Client: The target is an outer membrane protein with a beta-barrel domain, from Vibrio, and this sequence may be just one domain of it: MKNLNRTAFAWLAMILPCTAFSAGFENSAFIVKGGTSSFNDTDTKDAFSGSAVGIELFNLQQAPIFSAILGGGYLSHTRQDASKGEDALKIADTSLGFALGIGFTENVSVYGKLGLSYLETDIKNYRSADLGHKVYGLGLNSGVGIMYHLGQLSLGAEFIRNDIAQNNSSSVDYLNGTYSNWYITAGYAF

My starting minibinder is: ERPMTKEELKALYDRTVAKAKELEKQGPEGRHLAFYEKSQLFFDIVKYLDDTGDYFDLFDLFDL

This is the structural model for those sequences.
């Protein structure tokens, strides 16, 4: 993660301000989020549950023509722990996408997100005789949320869904399905 | 190599925020560069969290 991948993601993230409008949120916000994790396997119908934590760089700015409309983007990294009995999934999700929202007052915004995730999942005891292995892949990341703004501080709630497809080089180990999160968010605009 | 300390992360955070604010004053081109700087900081924070597991340190870092 530390060399080519982080630089490539950073260059892609430079595109996000192009979707931001000229007014509104002057600053990006760093968001800390925590909540639930839920995964439903498309192939086996198994359901996993657990928790998630993460950090996000979030930008949501007011449109120049319509003062209530907000636009921007997000870059997120989350860690998901989900289990079913002794079967466990540890998911690392790096997401990049666009956001669109509505401001109701100077203090409240509601928004939607749409983007892509790069995923790494460490699988324990599930789908294989092997006790541990990793799968990798992409997901379609989407969500909705609400934020209350108090100066540079914000507090909110967010629902995220990710439709994922992962495998490894052997092609016999795979993880396809939907994971989702209910997050509480806290942020600092700067 | 060795993990960044909380104090080193705070210094990096403060330096990056200051640089981003100066870049943002340069108009739209500067805004792109500022977001790049913020995204680099984002990944430094991710690495800090991977090394330490201390998500509560972010509350102090962000004055939350």
């Amino acid at each position: 993660m530390k060399n080519l991948n982080r630089t490539a993601f950073a260059w892609l993230a430079m595109i996000l301000p192009c979707t931001a409008f000229s007014a509104g949120f002057e600053n990006s916000a760093f968001i800390v989020k925590g909540g639930t994790s839920s995964f439903n396997d498309t192939d086996t119908k198994d359901a996993f549950s657990g928790s998630a934590v993460g950090i996000e760089l979030f930008n949501l700015q007011q449109a120049p023509i319509f003062s209530a409309i907000l636009g921007g983007g997000y870059l997120s990294h989350t860690r998901q722990d989900a289990s079913k009995g002794e079967d466990a999934l540890k998911i690392a999700d790096t997401s990049l996408g666009f956001a669109l929202g509505i401001g109701f007052t100077e203090n409240v915004s509601v928004y939607g997100k749409l983007g892509l995730s790069y995923l790494e999942t460490d699988i324990k005891n599930y789908r294989s005789a092997d006790l541990g292995h990793k799968v990798y892949g992409l997901g379609l990341n989407s969500g909705v949320g609400i934020m209350y703004h108090l100066g540079q501080l914000s507090l909110g709630a967010e629902f995220i869904r990710n439709d994922i497809a992962q495998n490894n080089s052997s092609s016999v180990d795979y993880l396809n399905g939907t994971y989702s999160n209910w997050y509480i968010t806290a942020g600092y605009a700067f | 190599e060795r993990p960044m300390t909380k104090e080193e992360l705070k210094a990096l955070y403060d330096r990056t925020v200051a640089k981003a604010k100066e870049l943002e004053k340069q108009g739209p081109e500067g805004r792109h560069l500022a977001f790049y700087e913020k995204s680099q900081l984002f990944f430094d924070i991710v690495k800090y969290l991977d090394d330490t597991g201390d998500y509560f340190d972010l509350f102090d870092l962000f004055d939350l």

Where does it sit?

Consultant: It lies across the target's N-terminal helical region and neighbouring strands, a largely hydrophobic surface with some polar and charged residues. All structures and binding effects here come from prediction, not laboratory measurement.

Client: The first trial changes Tyr55 to Asp and Leu58 to Arg, in the binder's third helix.

Consultant: Predicted binding is weaker. Tyr55 lay against target Val53 and Gly54, and Leu58 against target Val32. Neither replacement holds a contact, and the binder shifts. Charges probably suit this nonpolar patch poorly, though the two effects can't be separated.

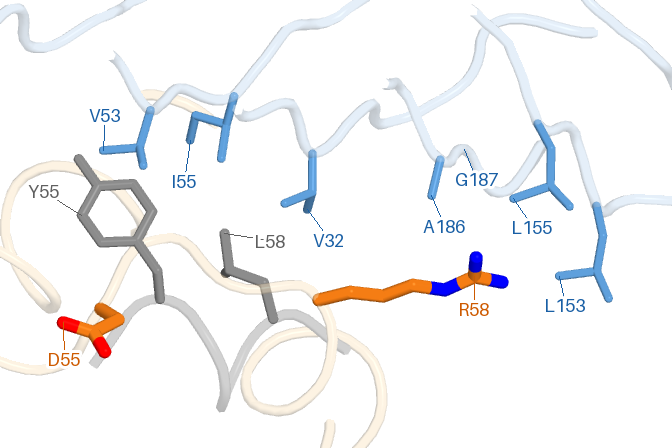
Tyr55 to Asp and Leu58 to Arg near target Val32 and Val53, with old side chains gray, new ones orange and target residues blue. Each close-up shows one of several predicted models, with close polar atoms joined by dashes; the text counts only contacts that most of the models share.

Client: What about Phe42 to Met in the second helix, with Phe59 to Tyr in the third?

Consultant: That pair is predicted to impair binding. Met42 keeps target Phe30, Ile55, Glu56 and Leu75, but loses Ser76 and His77. Position 59 has no stable contact either way, so losing the broad ring at 42 is the likelier cause.

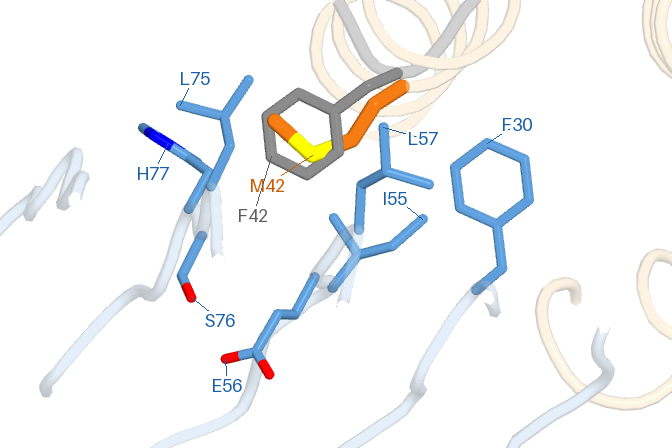
Phe42 to Met among target Phe30, Ile55, Leu75 and His77.

Client: And Asp44 to Glu, in the second helix?

Consultant: It is predicted to be tolerated, with no gain. The salt bridge to target Arg6 disappears even though the charge stays, suggesting that this bridge contributes little.

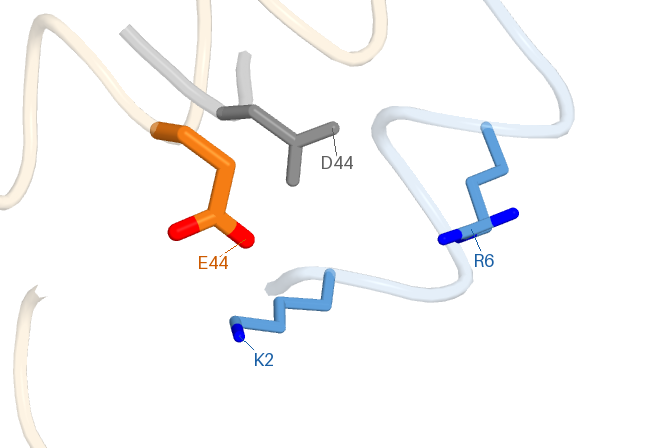
Asp44 to Glu beside target Lys2 and Arg6.

Client: In that same helix, Lys38 to Val with Asp50 to Ser?

Consultant: This is expected to be a weaker binder. Valine keeps hydrophobic contacts, including target Leu57 and Phe190, but cannot make lysine's hydrogen bonds to target Ser28 and the Phe190 backbone. Ser50 gives up a salt bridge with target Arg79. Either loss could matter.

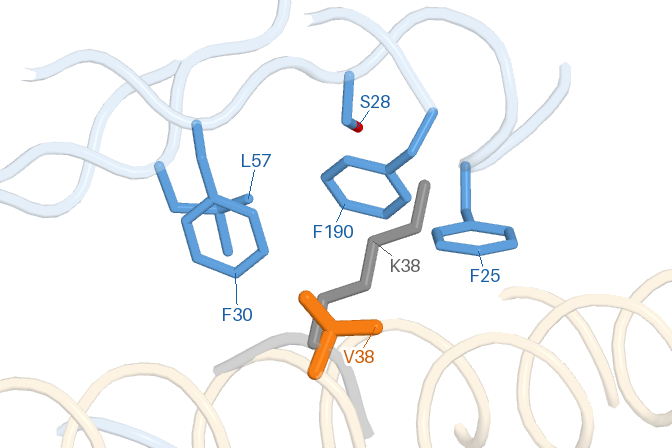
Lys38 to Val near target Ser28, Leu57 and Phe190.

Client: How does Phe43 to Lys fare, also in the second helix?

Consultant: Predicted binding is about the same, so the starting design remains the current lead. The ring's contacts with target Arg6, Phe9 and Leu75 vanish. New contacts from the binder's first helix to target Asn27 and Phe190 may compensate.

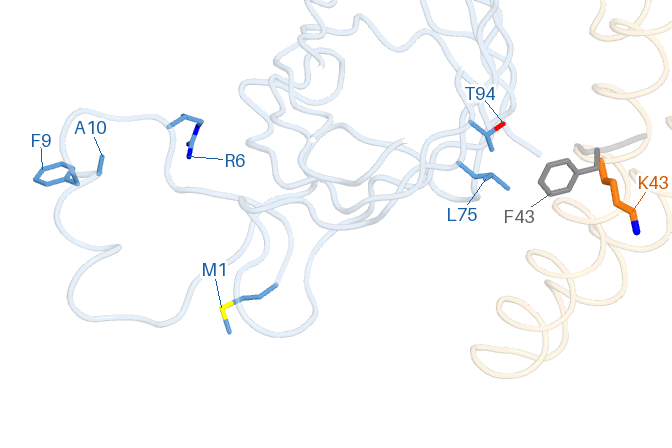
Phe43 to Lys near target Arg6, Phe9 and Leu75.

Client: Suppose we change Phe42 to Ala and Leu58 to Gly.

Consultant: That is predicted to be severely damaging, and the binder can no longer be placed with confidence. Both substitutions strip hydrophobic bulk that covered the target's strands, and glycine may also loosen the third helix. Their individual shares are unknown.

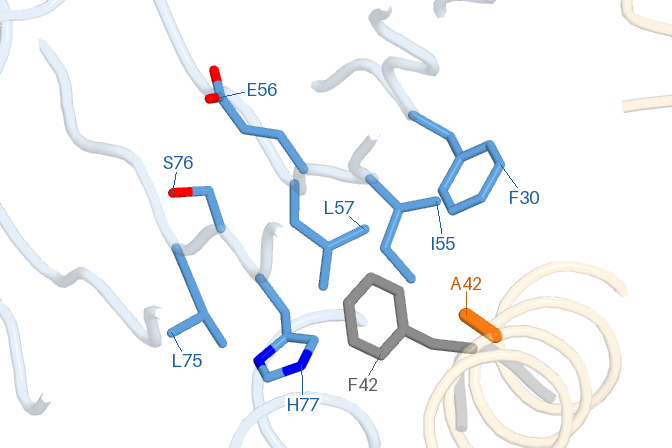
Phe42 to Ala among target Phe30, Ile55 and Leu75.

Client: Next is Phe35 to Met, in the second helix, with Tyr55 to Phe.

Consultant: Predicted binding is stronger, and this becomes the current lead. Met35 keeps target Pro17, Leu57 and Asn59 while releasing Ala13 and Leu16. Phe55, lacking the hydroxyl, adds target Val32 to Val53 and Gly54. A less polar ring may suit those valines, but neither substitution can be credited alone.

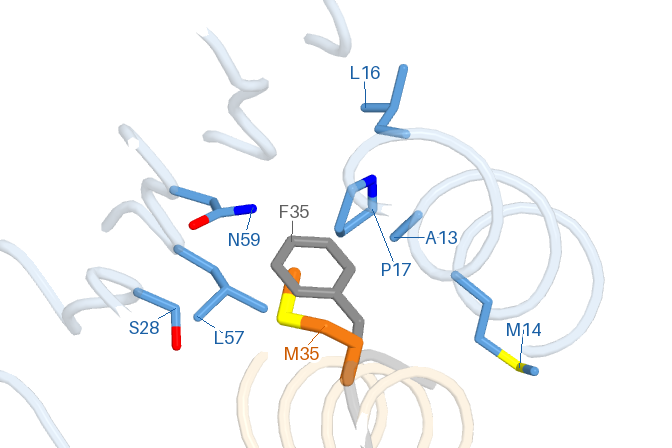
Phe35 to Met near target Pro17, Leu57 and Asn59.

Client: What if that Phe55 goes to Trp?

Consultant: The substitution is predicted to be advantageous, so the current lead now carries Met35 and Trp55. Tryptophan retains target Val53 and Gly54 and trades Val32 for Ile55. Its larger ring probably covers the strand surface better.

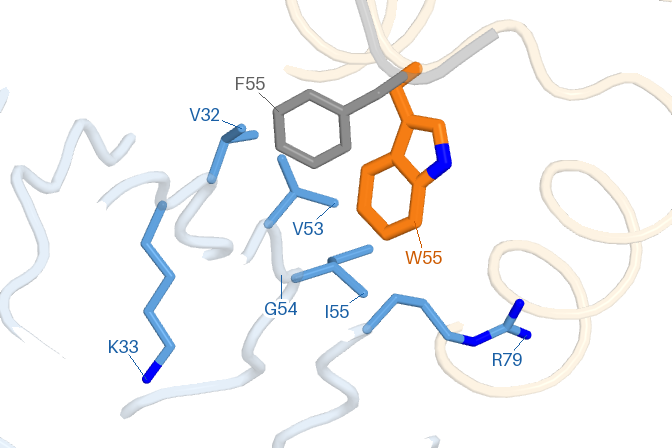
Phe55 to Trp beside target Val53, Gly54 and Ile55.

Client: Then Tyr36 to Met in the second helix, with Asp63 to Leu in the tail?

Consultant: Predicted binding is much weaker. Tyr36 rested on target Ala10, Trp11 and Met14, and Asp63 on target Tyr188. Neither replacement keeps a lasting contact, so the damage could arise at either place.

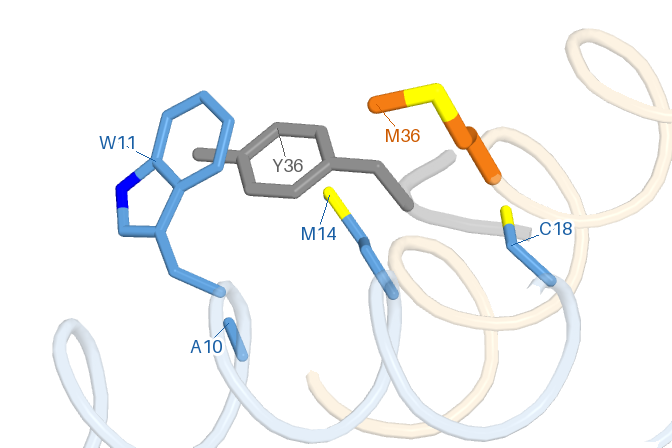
Tyr36 to Met near target Ala10, Trp11 and Met14.

Client: And Leu58 to Asn on its own?

Consultant: It is predicted to impair binding. Leucine touched target Val32 and Ile55, while asparagine engages neither, and several binder residues lose target Phe30. Together with the arginine and glycine trials, this suggests that position 58 needs a hydrophobic side chain.

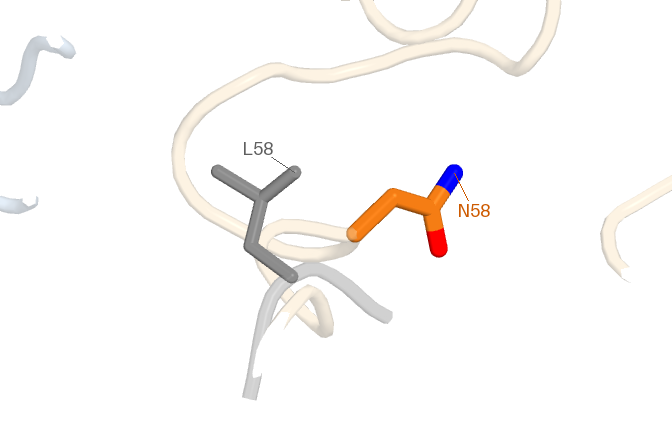
Leu58 to Asn, with the old binder laid onto the new pose and no target residue close enough to draw.

Client: What happens with Phe43 to Gln?

Consultant: We would expect a weaker binder. Glutamine loses the ring's contacts with target Met1, Arg6, Phe9, Leu75 and Thr94. Lysine also shed this position's contacts yet was tolerated in the starting design, so the ring's value may depend on the surrounding interface.

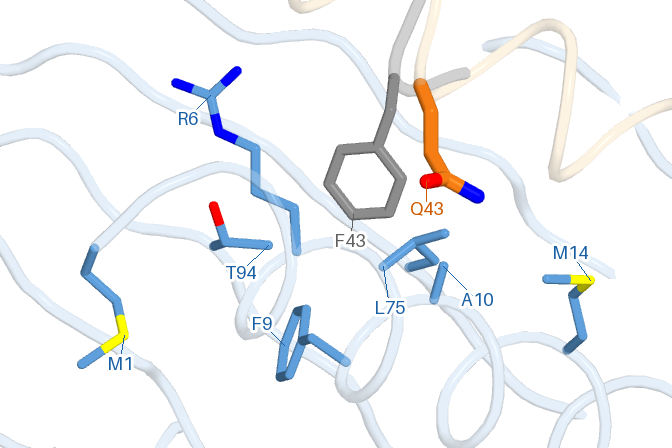
Phe43 to Gln near target Arg6, Phe9, Leu75 and Thr94.

Client: How about Met35 to Asn?

Consultant: Predicted binding is essentially unchanged, and the current lead keeps methionine. Asparagine exchanges target Met14, Pro17 and Leu57 for Phe25. The position seems able to accept quite different side chains.

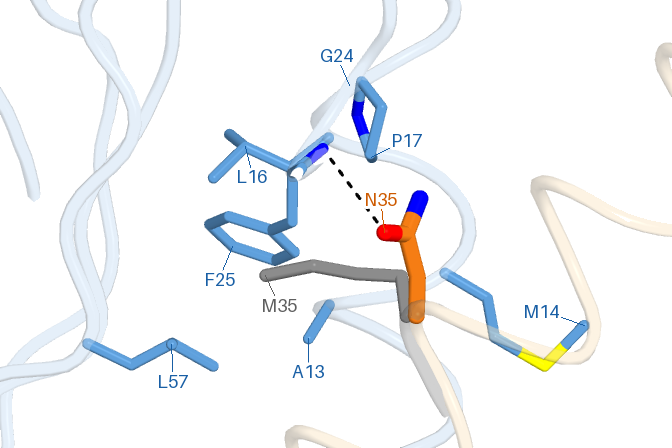
Met35 to Asn near target Pro17, Phe25 and Leu57.

Client: Leu41 to Tyr, in the second helix?

Consultant: This is predicted to be very damaging. Both side chains touch target Phe30, but binder Phe62 now loses target Val32 and Ile55. The bulkier tyrosine may disturb the seating of the third helix.

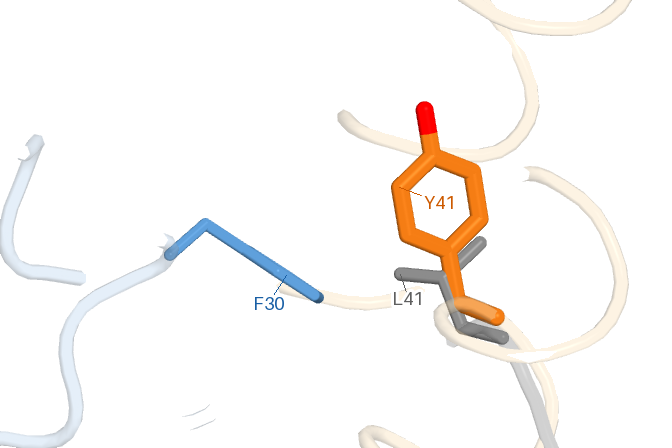
Leu41 to Tyr beside target Phe30.

Client: And Leu64 to Tyr, at the binder's C-terminus?

Consultant: That design is expected to be a far weaker binder. Leucine nestled against target Val32, Ala186, Gly187 and Tyr188, whereas tyrosine keeps only Tyr188. Binder Leu58 and Phe62 lose contacts too, so the large, polar-tipped ring probably fits badly.

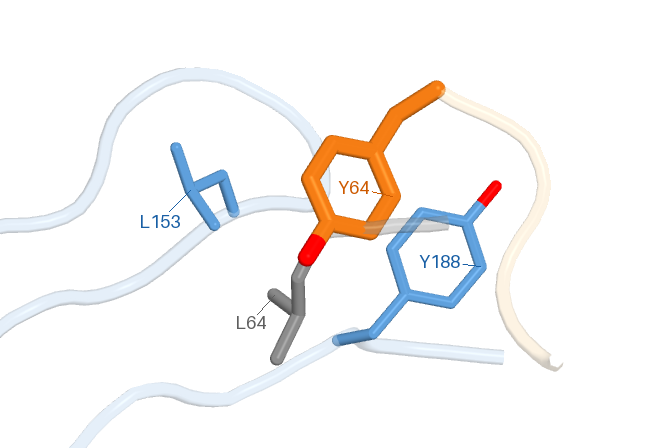
Leu64 to Tyr near target Leu153 and Tyr188, with the old binder laid onto the new pose.

Client: What does Lys21 to Phe do in the first helix?

Consultant: Predicted binding is weaker. Lysine only grazed target Phe190, and phenylalanine finds no stable partner. Other binder residues lose target Pro17 and Ser28, but the local contacts don't explain why.

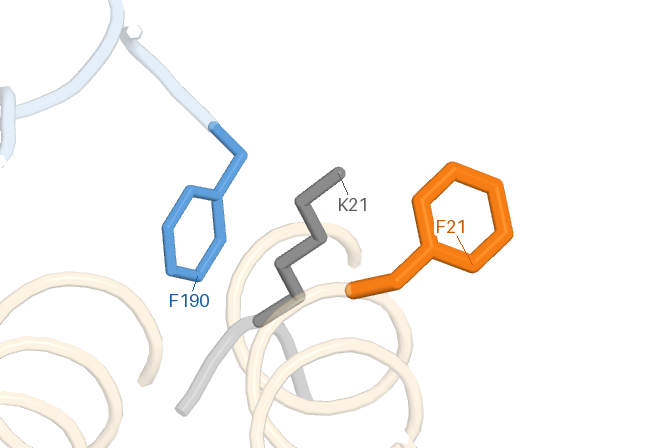
Lys21 to Phe near target Phe190.

Client: Consider Asp44 to Lys with Leu64 to Phe.

Consultant: The combination is predicted to impair binding. Phe64 keeps leucine's contacts and adds target Leu153, while Lys44 loses the salt bridge to target Arg6. Glutamate lost that bridge harmlessly, so repulsion between positive charges is a better guess, though Phe64 may also contribute.

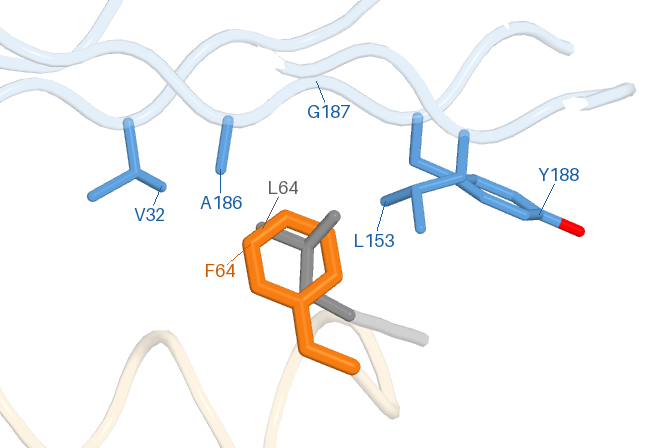
Leu64 to Phe among target Val32, Leu153, Ala186 and Tyr188.

Client: And Tyr36 to Phe with Asp63 to Ile?

Consultant: Predicted binding is far weaker. Both positions keep their target partners, but binder Leu64 slips off target Ala186 and Gly187. Both trials that make position 63 hydrophobic fare badly, hinting that aspartate helps arrange the tail. However, both also remove Tyr36's hydroxyl.

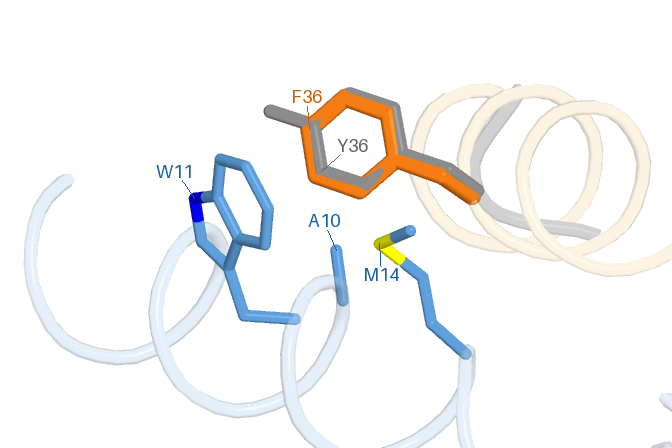
Tyr36 to Phe beside target Ala10, Trp11 and Met14.

Client: What about Glu24 to Tyr, in the first helix?

Consultant: It is predicted to improve binding and is carried forward. Glutamate merely brushed target Glu26, a like charge. Tyrosine lies against target Asn27 and Phe190 and hydrogen bonds to the Phe190 backbone, while binder Tyr13 and Ala20 also settle onto Phe190. A ring with a hydroxyl appears well suited to this spot.

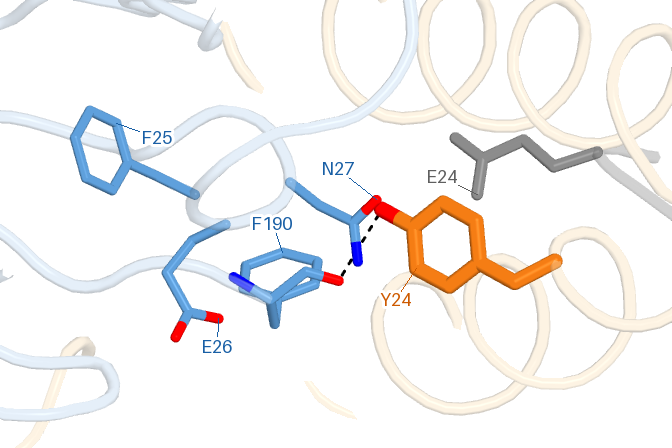
Glu24 to Tyr near target Glu26, Asn27 and Phe190.

Client: Which design is best overall?

Consultant: The one carrying Tyr24, Met35 and Trp55. Its predicted binding is much stronger than the starting design's, and its interface is modelled with confidence: ERPMTKEELKALYDRTVAKAKELYKQGPEGRHLAMYEKSQLFFDIVKYLDDTGDWFDLFDLFDL

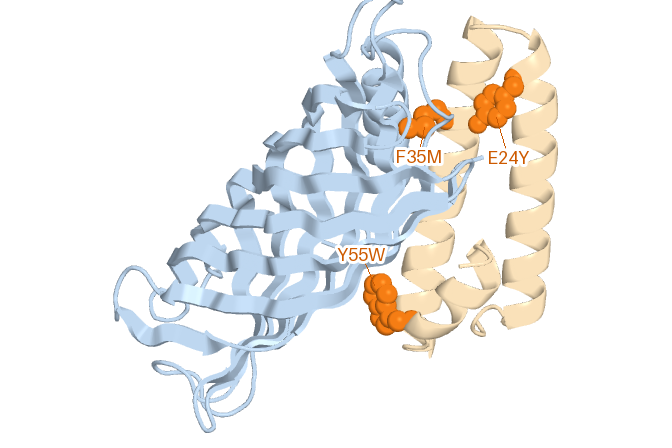
The final complex, with the target pale blue, the binder pale orange and side chains that differ from the start as orange spheres.

Client: So what does this target want from a binder?

Consultant: The predictions favor hydrophobic coverage of the strands around target Phe30, Val32, Val53 and Ile55. On the binder, that means aromatic Phe42 and Trp55, with leucines at 41, 58 and 64. They also favor Tyr24 against target Phe190, and keeping Phe43 by the target's helix. Position 35 is more permissive.

Lys38, Asp50, Tyr36 and Asp63 look worth retaining, although each was changed only in a pair. The predictions argue against polar or charged replacements at 58, shrinking 42, tyrosine at 41 or 64, and phenylalanine at 21. More tentatively, they discourage a charge at 55 or a positive residue at 44 facing target Arg6.